The target is a 4Fe-4S dicluster domain-containing protein from Comamonas.

Target sequence: MAAPRKALPEIDPQRCTGCGWCIAVCPPHVLSLQVQSATGFGSKRSTLHDVPGCTGCALCAVRCPFDAIEMVKIAKP

Starting antibody Fv, with the heavy and light chains each numbered sequentially: VH: QVQLVQSGGEVKKPGASVKVSCKASGYLSIRSFISWVRQAPGQGLEWMGWIRVSRGETKYAQKVQGRVSMTIDTHTSTANMELRSLRSDDTAVYYCAKYEKIYSPLDIYYGMVVWGQGTTVTVSS VL: DVVMTQSPLSLPVTLGQPASISCRSSQSVVDYYGDIYLSWFQQRPGQSPRRLIYKGSNRASGVPDRFSGSGSGTDFTLKISRVEAEDVGVYYCMQTLEEPWTFGGGTKVEIK

Folding the sequences together gives this model.
Amino acid sequence: MAAPRKALPEIDPQRCTGCGWCIAVCPPHVLSLQVQSATGFGSKRSTLHDVPGCTGCALCAVRCPFDAIEMVKIAKP
Amino acid sequence: QVQLVQSGGEVKKPGASVKVSCKASGYLSIRSFISWVRQAPGQGLEWMGWIRVSRGETKYAQKVQGRVSMTIDTHTSTANMELRSLRSDDTAVYYCAKYEKIYSPLDIYYGMVVWGQGTTVTVSS
Amino acid sequence: DVVMTQSPLSLPVTLGQPASISCRSSQSVVDYYGDIYLSWFQQRPGQSPRRLIYKGSNRASGVPDRFSGSGSGTDFTLKISRVEAEDVGVYYCMQTLEEPWTFGGGTKVEIK
């Protein structure tokens, strides 16, 4: 079994432009562009939609050209 | 090489407020946070709180909770700490320290720490 | 709060001799993943603190290799293999596992 991941990406919606770069670099494809409003209208931002699928590799954070993604350590279960 | 330059020393009366600034010489990345630490004359170091560059989240030590505010202005790369309702036992040198996360495939840690030069705040009647 | 206890409080040493500083925490400063949240700082007279050791044993950039850290759990040690005149100052351990972040009381290293 692979070692448990230590961290998950947290996207800052004020810094994110919706460029899609993090989606392209994410190997398990756990990020998508989603609107930030409950009404389904407005600007799209990167969103971690598949939490169980994230491996914690940090590629999205390292590669974000807008410095919009921070890896945050998972509190212990 | 990142440096933190703090505002000049201040003399205040009890009941006043003080605002100490901490300017980084470079970009403050989302990986960073600023910790504020003070040192009363002849005493050890006392943590006051931290602020994350990401979203401006703060945590304050209980001893100063309710009297302290910390902010970051990312356009100027400047962190500010305001301490209100000053008392004589707030007399200290106030330091900012920048921590930055390092990401590797299987680890996250604070690999860099840089301290400001300190700001002397004297509270006397 | 995690209480950090340093010993000794004052450490007079002869130039060129080793020095050893102890730090004990009231609870473990190691997280679920086994990562150590213990740092050592040096404060020379009249200066800001600087980090010497992080994660218990990793030397920070630019720190001479005569400084070493060891320990885990609640017991940590900072060693200086050969004390030099520039090593005079106060040394602090600090934990960052839990808020409030806490420092030890400091150990003053002096040349005797």

All structures and binding effects described here are predicted by computation, and none has been measured in a laboratory.

## Heavy R52K/I108T

Heavy R52, in CDR-H2, forms salt bridges with target E10 and E70, while heavy I108, in CDR-H3, packs against target A7 and M71. In terms of binding the target, R52K/I108T presumably makes the mutant inferior to the parent sequence.

K52 reaches only E70, T108 merely grazes target K6, and heavy K101 loses its bonds to target E70 and M71, although heavy R31 gains a salt bridge with target D67. Lysine may span two carboxylates less well than arginine, and threonine offers less hydrophobic surface than isoleucine. Either change could be responsible.

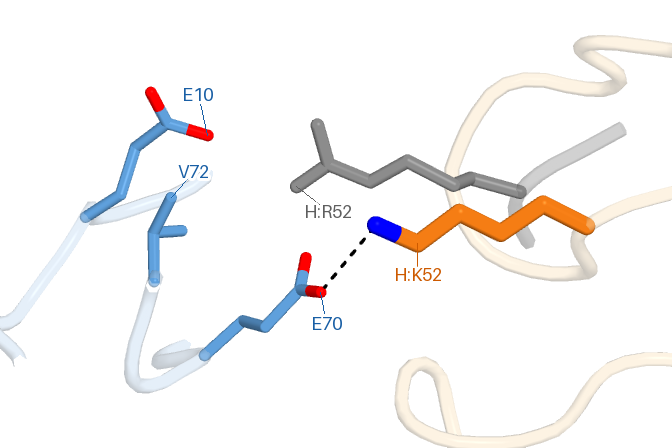
Heavy R52K is shown with target E10, E70 and V72, with the old side chain gray, the new one orange and the target's residues blue. The close-ups each come from a single predicted structure, whose polar contacts are dashed; some don't hold up in repeat predictions, and the text doesn't count them.

## Light D31E

Light D31, in CDR-L1, forms a salt bridge with target K73. Here D31E lowers predicted binding.

E31 keeps the salt bridge, but light Y33 loses its packing against target K73 and its hydrogen bond to the backbone of target I74. The extra methylene probably disturbs the local fit even though the charge is conserved.

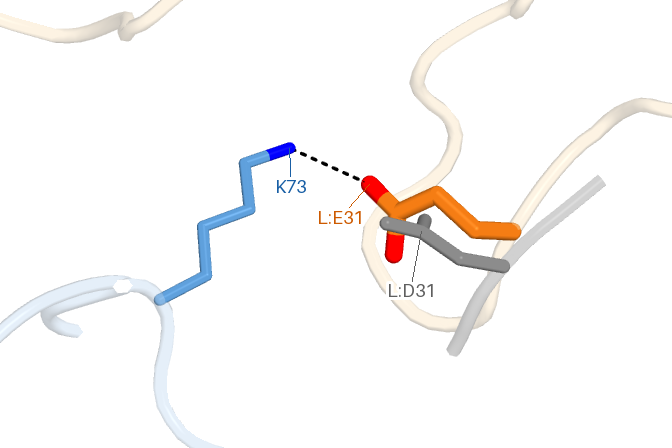
Light D31E is shown with target K73.

## Heavy R31K/I108P

Heavy R31, in CDR-H1, has no stable contact with the target, whereas heavy I108 rests on target A7 and M71. If R31K/I108P is introduced, the predicted verdict for binding is impairment.

K31 only brushes target D67 and I69, P108 makes no lasting contact, and heavy S54 loses a hydrogen bond to target E70. Both replacements of I108 give up its hydrophobic packing, a plausible shared cause, though neither is tested alone.

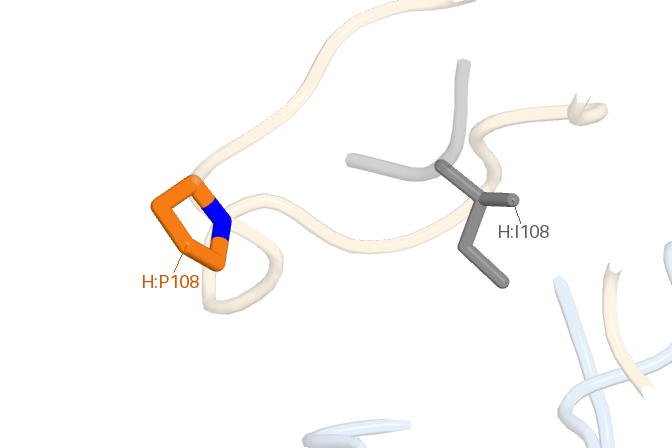
Heavy I108P is shown with the old binder laid onto the new pose and no target residue close enough to draw.

## Heavy L106H/light Y33W

Heavy L106, in CDR-H3, scarcely meets target K6. Light Y33, in CDR-L1, packs against target K6 and K73 and hydrogen-bonds to the backbone of target I74. Relative to the parent sequence, L106H/Y33W strengthens the modelled association with the target.

H106 makes a hydrogen bond to K6 through its backbone. W33 retains the tyrosine's contacts and extends to target P4, R5 and P77, probably because the broad indole suits proline rings and the aliphatic stems of basic residues. Heavy I30 and Y103 lose contact with target R15 and V62, respectively. The credit cannot be divided between the changes, and both enter the parent sequence.

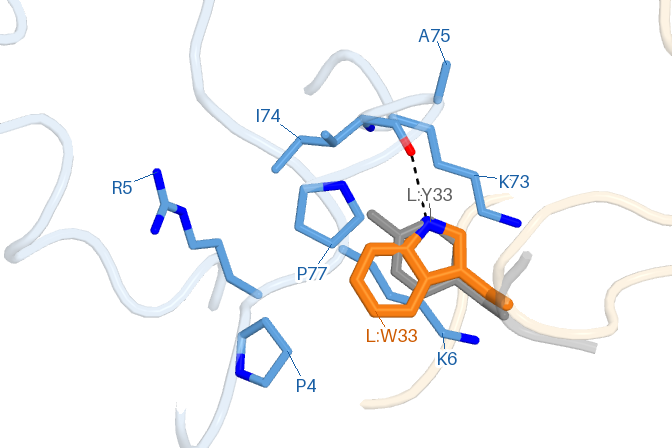
Light Y33W is shown with target P4, R5, K6, K73, I74 and P77.

## Heavy L28F

Heavy L28, in CDR-H1, makes only glancing contact with target R15. For binding the target, L28F is expected to be inferior to the parent sequence.

F28 comes no closer to engaging R15, while heavy Y27 stops packing against target D67 and heavy R55 against target E10. The ring may unsettle nearby residues without adding a contact of its own.

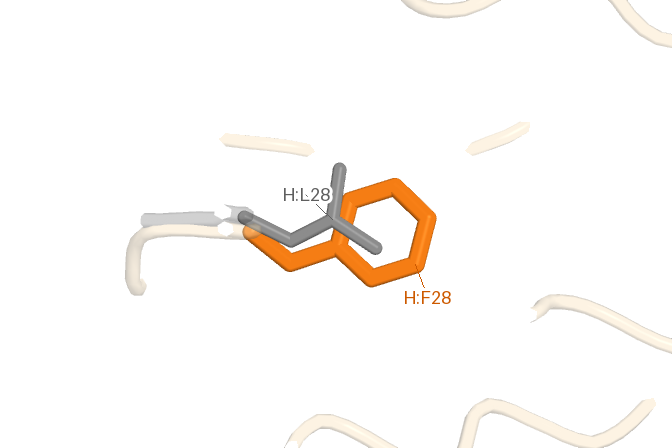
Heavy L28F is shown with no target residue near enough to draw.

## Heavy R55L/D107P

Heavy R55, in CDR-H2, lies against target E10 and hydrogen-bonds to the backbone of target I11. Heavy D107, in CDR-H3, forms salt bridges with target K6 and K73. Here R55L/D107P sharply lowers predicted binding.

The mutant cannot be placed on the target with confidence, so its contacts are unknown. Neither new side chain can make the old polar bonds, and proline may also distort CDR-H3.

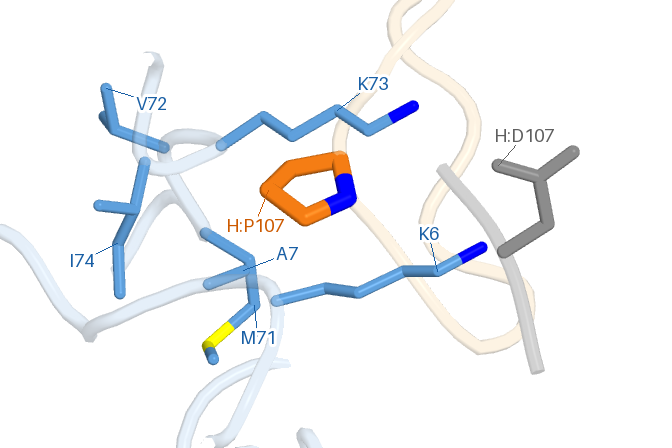
Heavy D107P is shown with target K6, M71 and K73, with the mutant laid onto the earlier design's pose.

## Heavy S29R

Heavy S29, in CDR-H1, just brushes target D67. With S29R introduced, the computed verdict for binding is improvement.

R29 also only brushes D67. Heavy I30 regains its packing against target R15, and heavy S54 loses its hydrogen bond to target E70. A positive charge near an aspartate may help, but no salt bridge appears and the contacts do not clearly explain the gain. S29R joins the parent sequence.

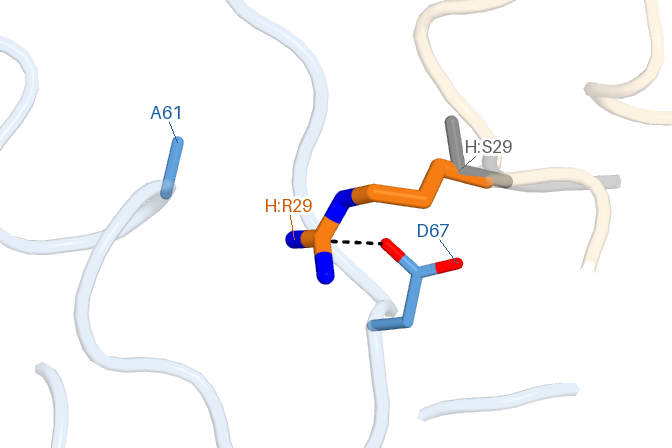
Heavy S29R is shown with target A61 and D67.

## Heavy R55P/Y103R

Heavy R55 hydrogen-bonds to the backbone of target I11 and now rests on target D12. Heavy Y103, in CDR-H3, packs against target A58, A61 and M71 and hydrogen-bonds to the M71 backbone. Relative to the parent sequence, R55P/Y103R greatly weakens the predicted association.

The binder shifts on the target. P55 has no stable contact, and R103 leaves the hydrophobic patch for a salt bridge with target D67. Heavy Y27 trades its hydrogen bonds with target R15 and D67 for one with D12, and heavy R29 lies near the like charge of R15. The new salt bridge apparently cannot make up for the lost anchors.

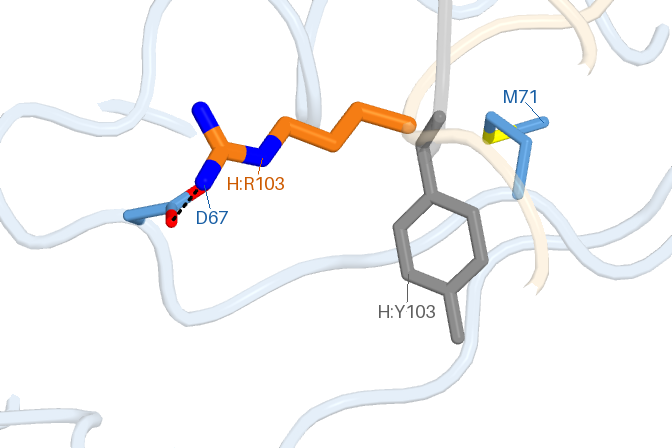
Heavy Y103R is shown with target D67 and M71, with the old binder laid onto the new pose.

## Heavy K101H/Y103F

Heavy K101, in CDR-H3, forms a salt bridge with target E70. Both it and heavy Y103 hydrogen-bond to the backbone of target M71, and the tyrosine ring covers target A58, A61 and M71. In binding the target, K101H/Y103F presumably leaves the mutant far inferior to the parent sequence.

H101 hardly reaches M71, and F103 packs against A58 and M71 without a hydrogen bond. Heavy I108 also loses M71, and light W33 loses its bond to target I74. Histidine is shorter than lysine and mostly uncharged, and phenylalanine lacks a hydroxyl, so the pair probably strips away the polar bonds that secure this target strand.

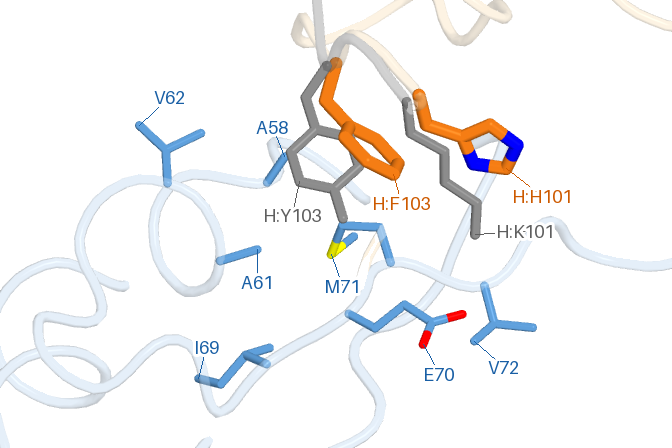
Heavy K101H/Y103F is shown with target A58, A61, E70 and M71.

## Heavy F33V

Heavy F33, in CDR-H1, has only marginal contact with target E70. Here F33V raises computed binding.

V33 makes no persistent target contact, and no other contact is gained or lost. Removing a bulky ring might ease crowding near E70, but the contacts offer no explanation. F33V is carried into the parent sequence.

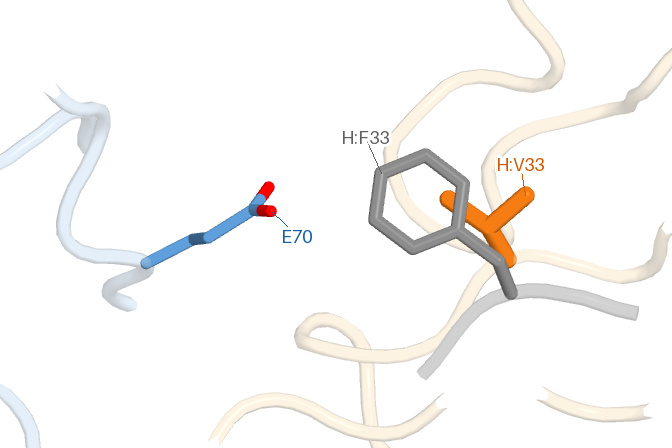
Heavy F33V is shown with target E70.

## Heavy K101Y/Y103M

Heavy K101 pairs with target E70, heavy Y103 covers target A58, A61 and M71, and both bond to the M71 backbone. If K101Y/Y103M is introduced, the predicted verdict is severe impairment of binding.

Y101 offers E70 a neutral hydrogen bond in place of the salt bridge, and M103 packs against A61, E70 and M71. Both bonds to the M71 backbone disappear, as does the salt bridge from heavy D107 to target K73. Packing and a neutral bond seem poor substitutes for the original polar network.

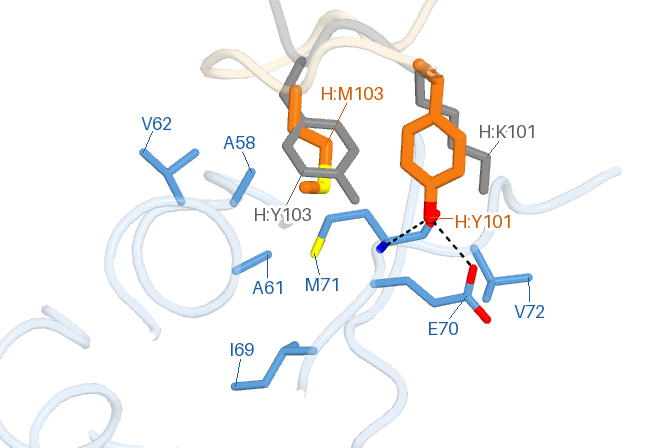
Heavy K101Y/Y103M is shown with target A58, A61, E70 and M71.

## Light D35W

Light D35, in CDR-L1, forms salt bridges with target K6 and K73. Compared with the parent sequence, D35W greatly weakens the modelled association.

W35 only grazes K6. Light Y32 and W33 pick up contacts with target P4 but lose their packing against target P77 and K73, respectively. A small carboxylate probably suits the two lysines much better than a bulky, neutral ring.

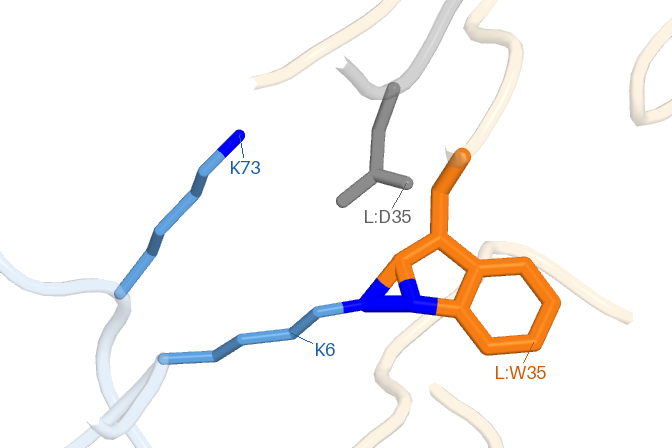
Light D35W is shown with target K6 and K73.

## Heavy Y103L

Heavy Y103 lies across target A58, A61 and M71 while bonding to the M71 backbone. In terms of binding, Y103L is expected to make the mutant far inferior to the parent sequence.

L103 retains only the packing against M71. Heavy I30, R55 and D107 also lose contacts with target E70, D12 and K73, respectively. This single change suggests that hydrophobicity is not enough here, since leucine has neither the reach nor the hydroxyl of tyrosine.

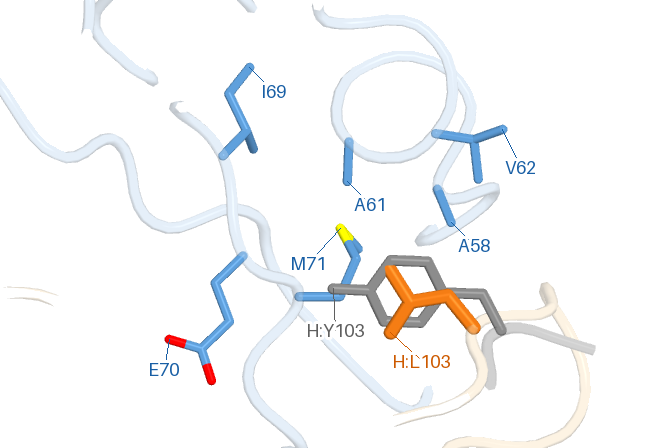
Heavy Y103L is shown with target A58, A61 and M71.

## Heavy Y103I/light Y32R

Heavy Y103 packs and hydrogen-bonds at the target A58, A61 and M71 patch, while light Y32, in CDR-L1, rests on target K76 and P77. Here Y103I/Y32R lowers predicted binding by a wide margin.

I103 touches A58 and M71 but makes no hydrogen bond. R32 leaves P77, keeps K76 and bonds to the backbones of target I74 and A75. Heavy D107 again loses target K73. The result with leucine makes Y103I the likelier cause, but the effect of Y32R alone is unknown.

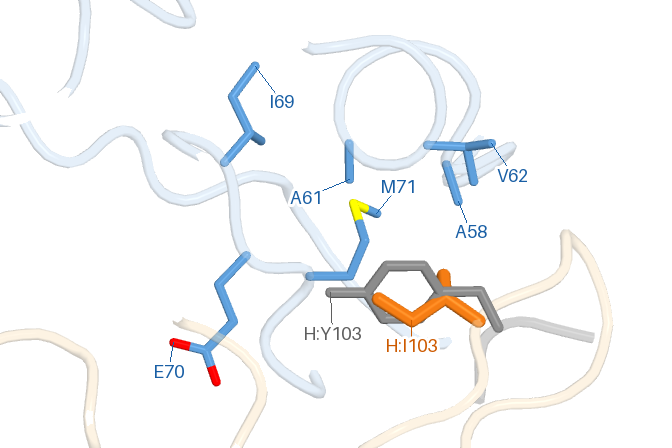
Heavy Y103I is shown with target A58, A61 and M71.

## Heavy Y27R

Heavy Y27, in CDR-H1, hydrogen-bonds to target R15 and D67 and packs against D67. With Y27R introduced, the computed verdict for binding is essentially no change.

R27 has no stable target contact, but heavy R29 now forms a salt bridge with D67, which may offset the loss. The parent sequence keeps Y27.

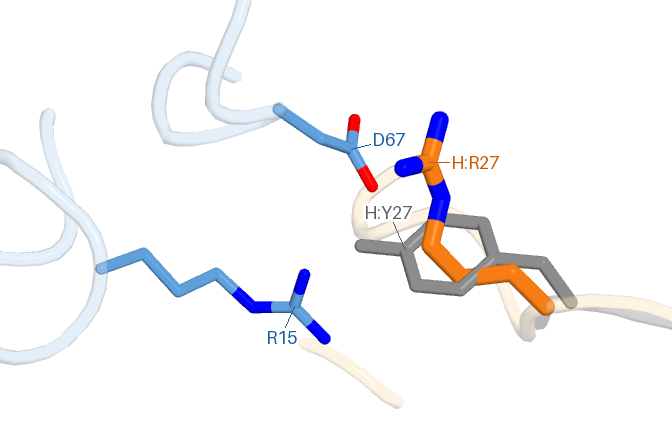
Heavy Y27R is shown with target R15 and D67.

## Heavy V53L

Heavy V53, in CDR-H2, skims target R15. Relative to the parent sequence, V53L does not appreciably alter the predicted association.

L53 likewise only skims R15, and heavy R55 stops packing against target D12. This peripheral position seems to tolerate the extra carbon without benefiting from it, and V53 stays.

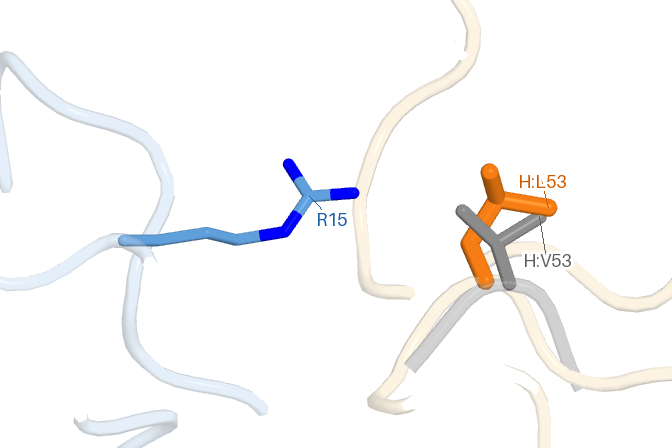
Heavy V53L is shown with target R15.

## Heavy Y103F

Heavy Y103 combines packing against target A58, A61 and M71 with a hydrogen bond to the M71 backbone. For binding the target, Y103F presumably makes the mutant inferior to the parent sequence.

F103 packs against A61, M71 and target E70, but the hydrogen bond is gone, along with the salt bridge from heavy D107 to target K73. The penalty is smaller than with leucine, suggesting that both ring and hydroxyl contribute. It is also smaller than for K101H/Y103F, which points to an added cost from K101H, although the parents differ by F33V.

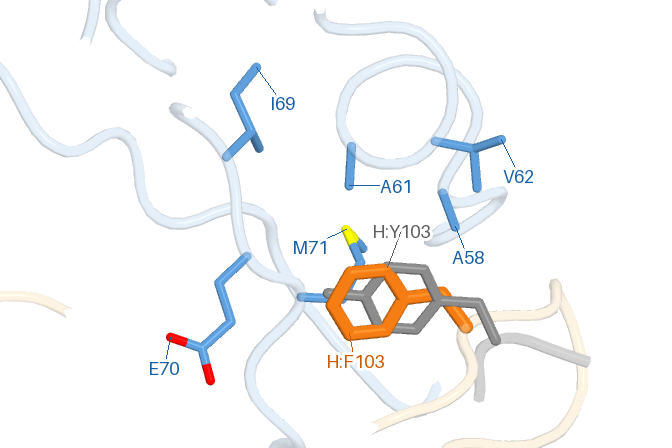
Heavy Y103F is shown with target A58, A61, E70 and M71.

## What the predictions favor

The best design carries heavy S29R/F33V/L106H and light Y33W. It is predicted to bind far better than the starting antibody, with moderate confidence in the modelled interface.

Final sequence: VH: QVQLVQSGGEVKKPGASVKVSCKASGYLRIRSVISWVRQAPGQGLEWMGWIRVSRGETKYAQKVQGRVSMTIDTHTSTANMELRSLRSDDTAVYYCAKYEKIYSPHDIYYGMVVWGQGTTVTVSS VL: DVVMTQSPLSLPVTLGQPASISCRSSQSVVDYWGDIYLSWFQQRPGQSPRRLIYKGSNRASGVPDRFSGSGSGTDFTLKISRVEAEDVGVYYCMQTLEEPWTFGGGTKVEIK

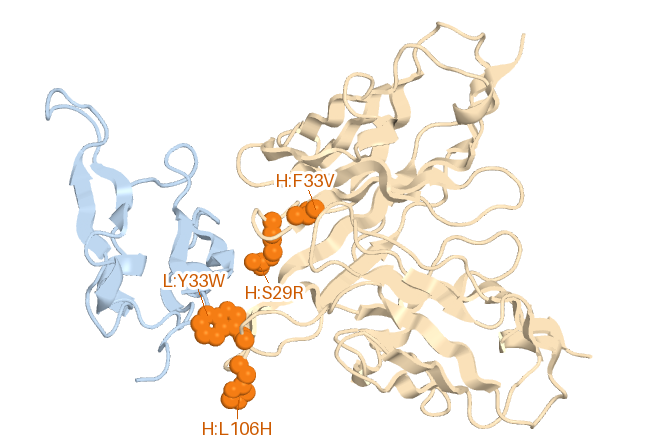
The whole final complex is shown with the target pale blue, the binder pale orange and the side chains that differ from the start as orange spheres.

The predictions favor a binder that grips the target strand from E70 to K73. Heavy 103 calls for tyrosine, with a ring to cover target A58, A61 and M71 and a hydroxyl for the M71 backbone. Heavy 101 appears to need a long cationic side chain for target E70. Heavy R52 beside target E10 and E70, heavy R55 at the target I11 backbone and hydrophobic heavy I108 on target A7 and M71 also look worth keeping, though each is changed only in combination. Heavy I30, which packs against target R15 and D67 through E70, is untested.

Around target K6 and K73, the predictions favor short acidic side chains at light 31 and 35 and heavy 107, next to a broad aromatic at light 33, where tryptophan helps in company with heavy H106. At the edge, they prefer arginine at heavy 29 and valine at heavy 33, for unclear reasons, and tolerate heavy R27 and L53. They argue against replacing heavy Y103, lengthening light D31, placing bulky rings at heavy 28 or light 35, and exchanging contact residues in the heavy loops for proline.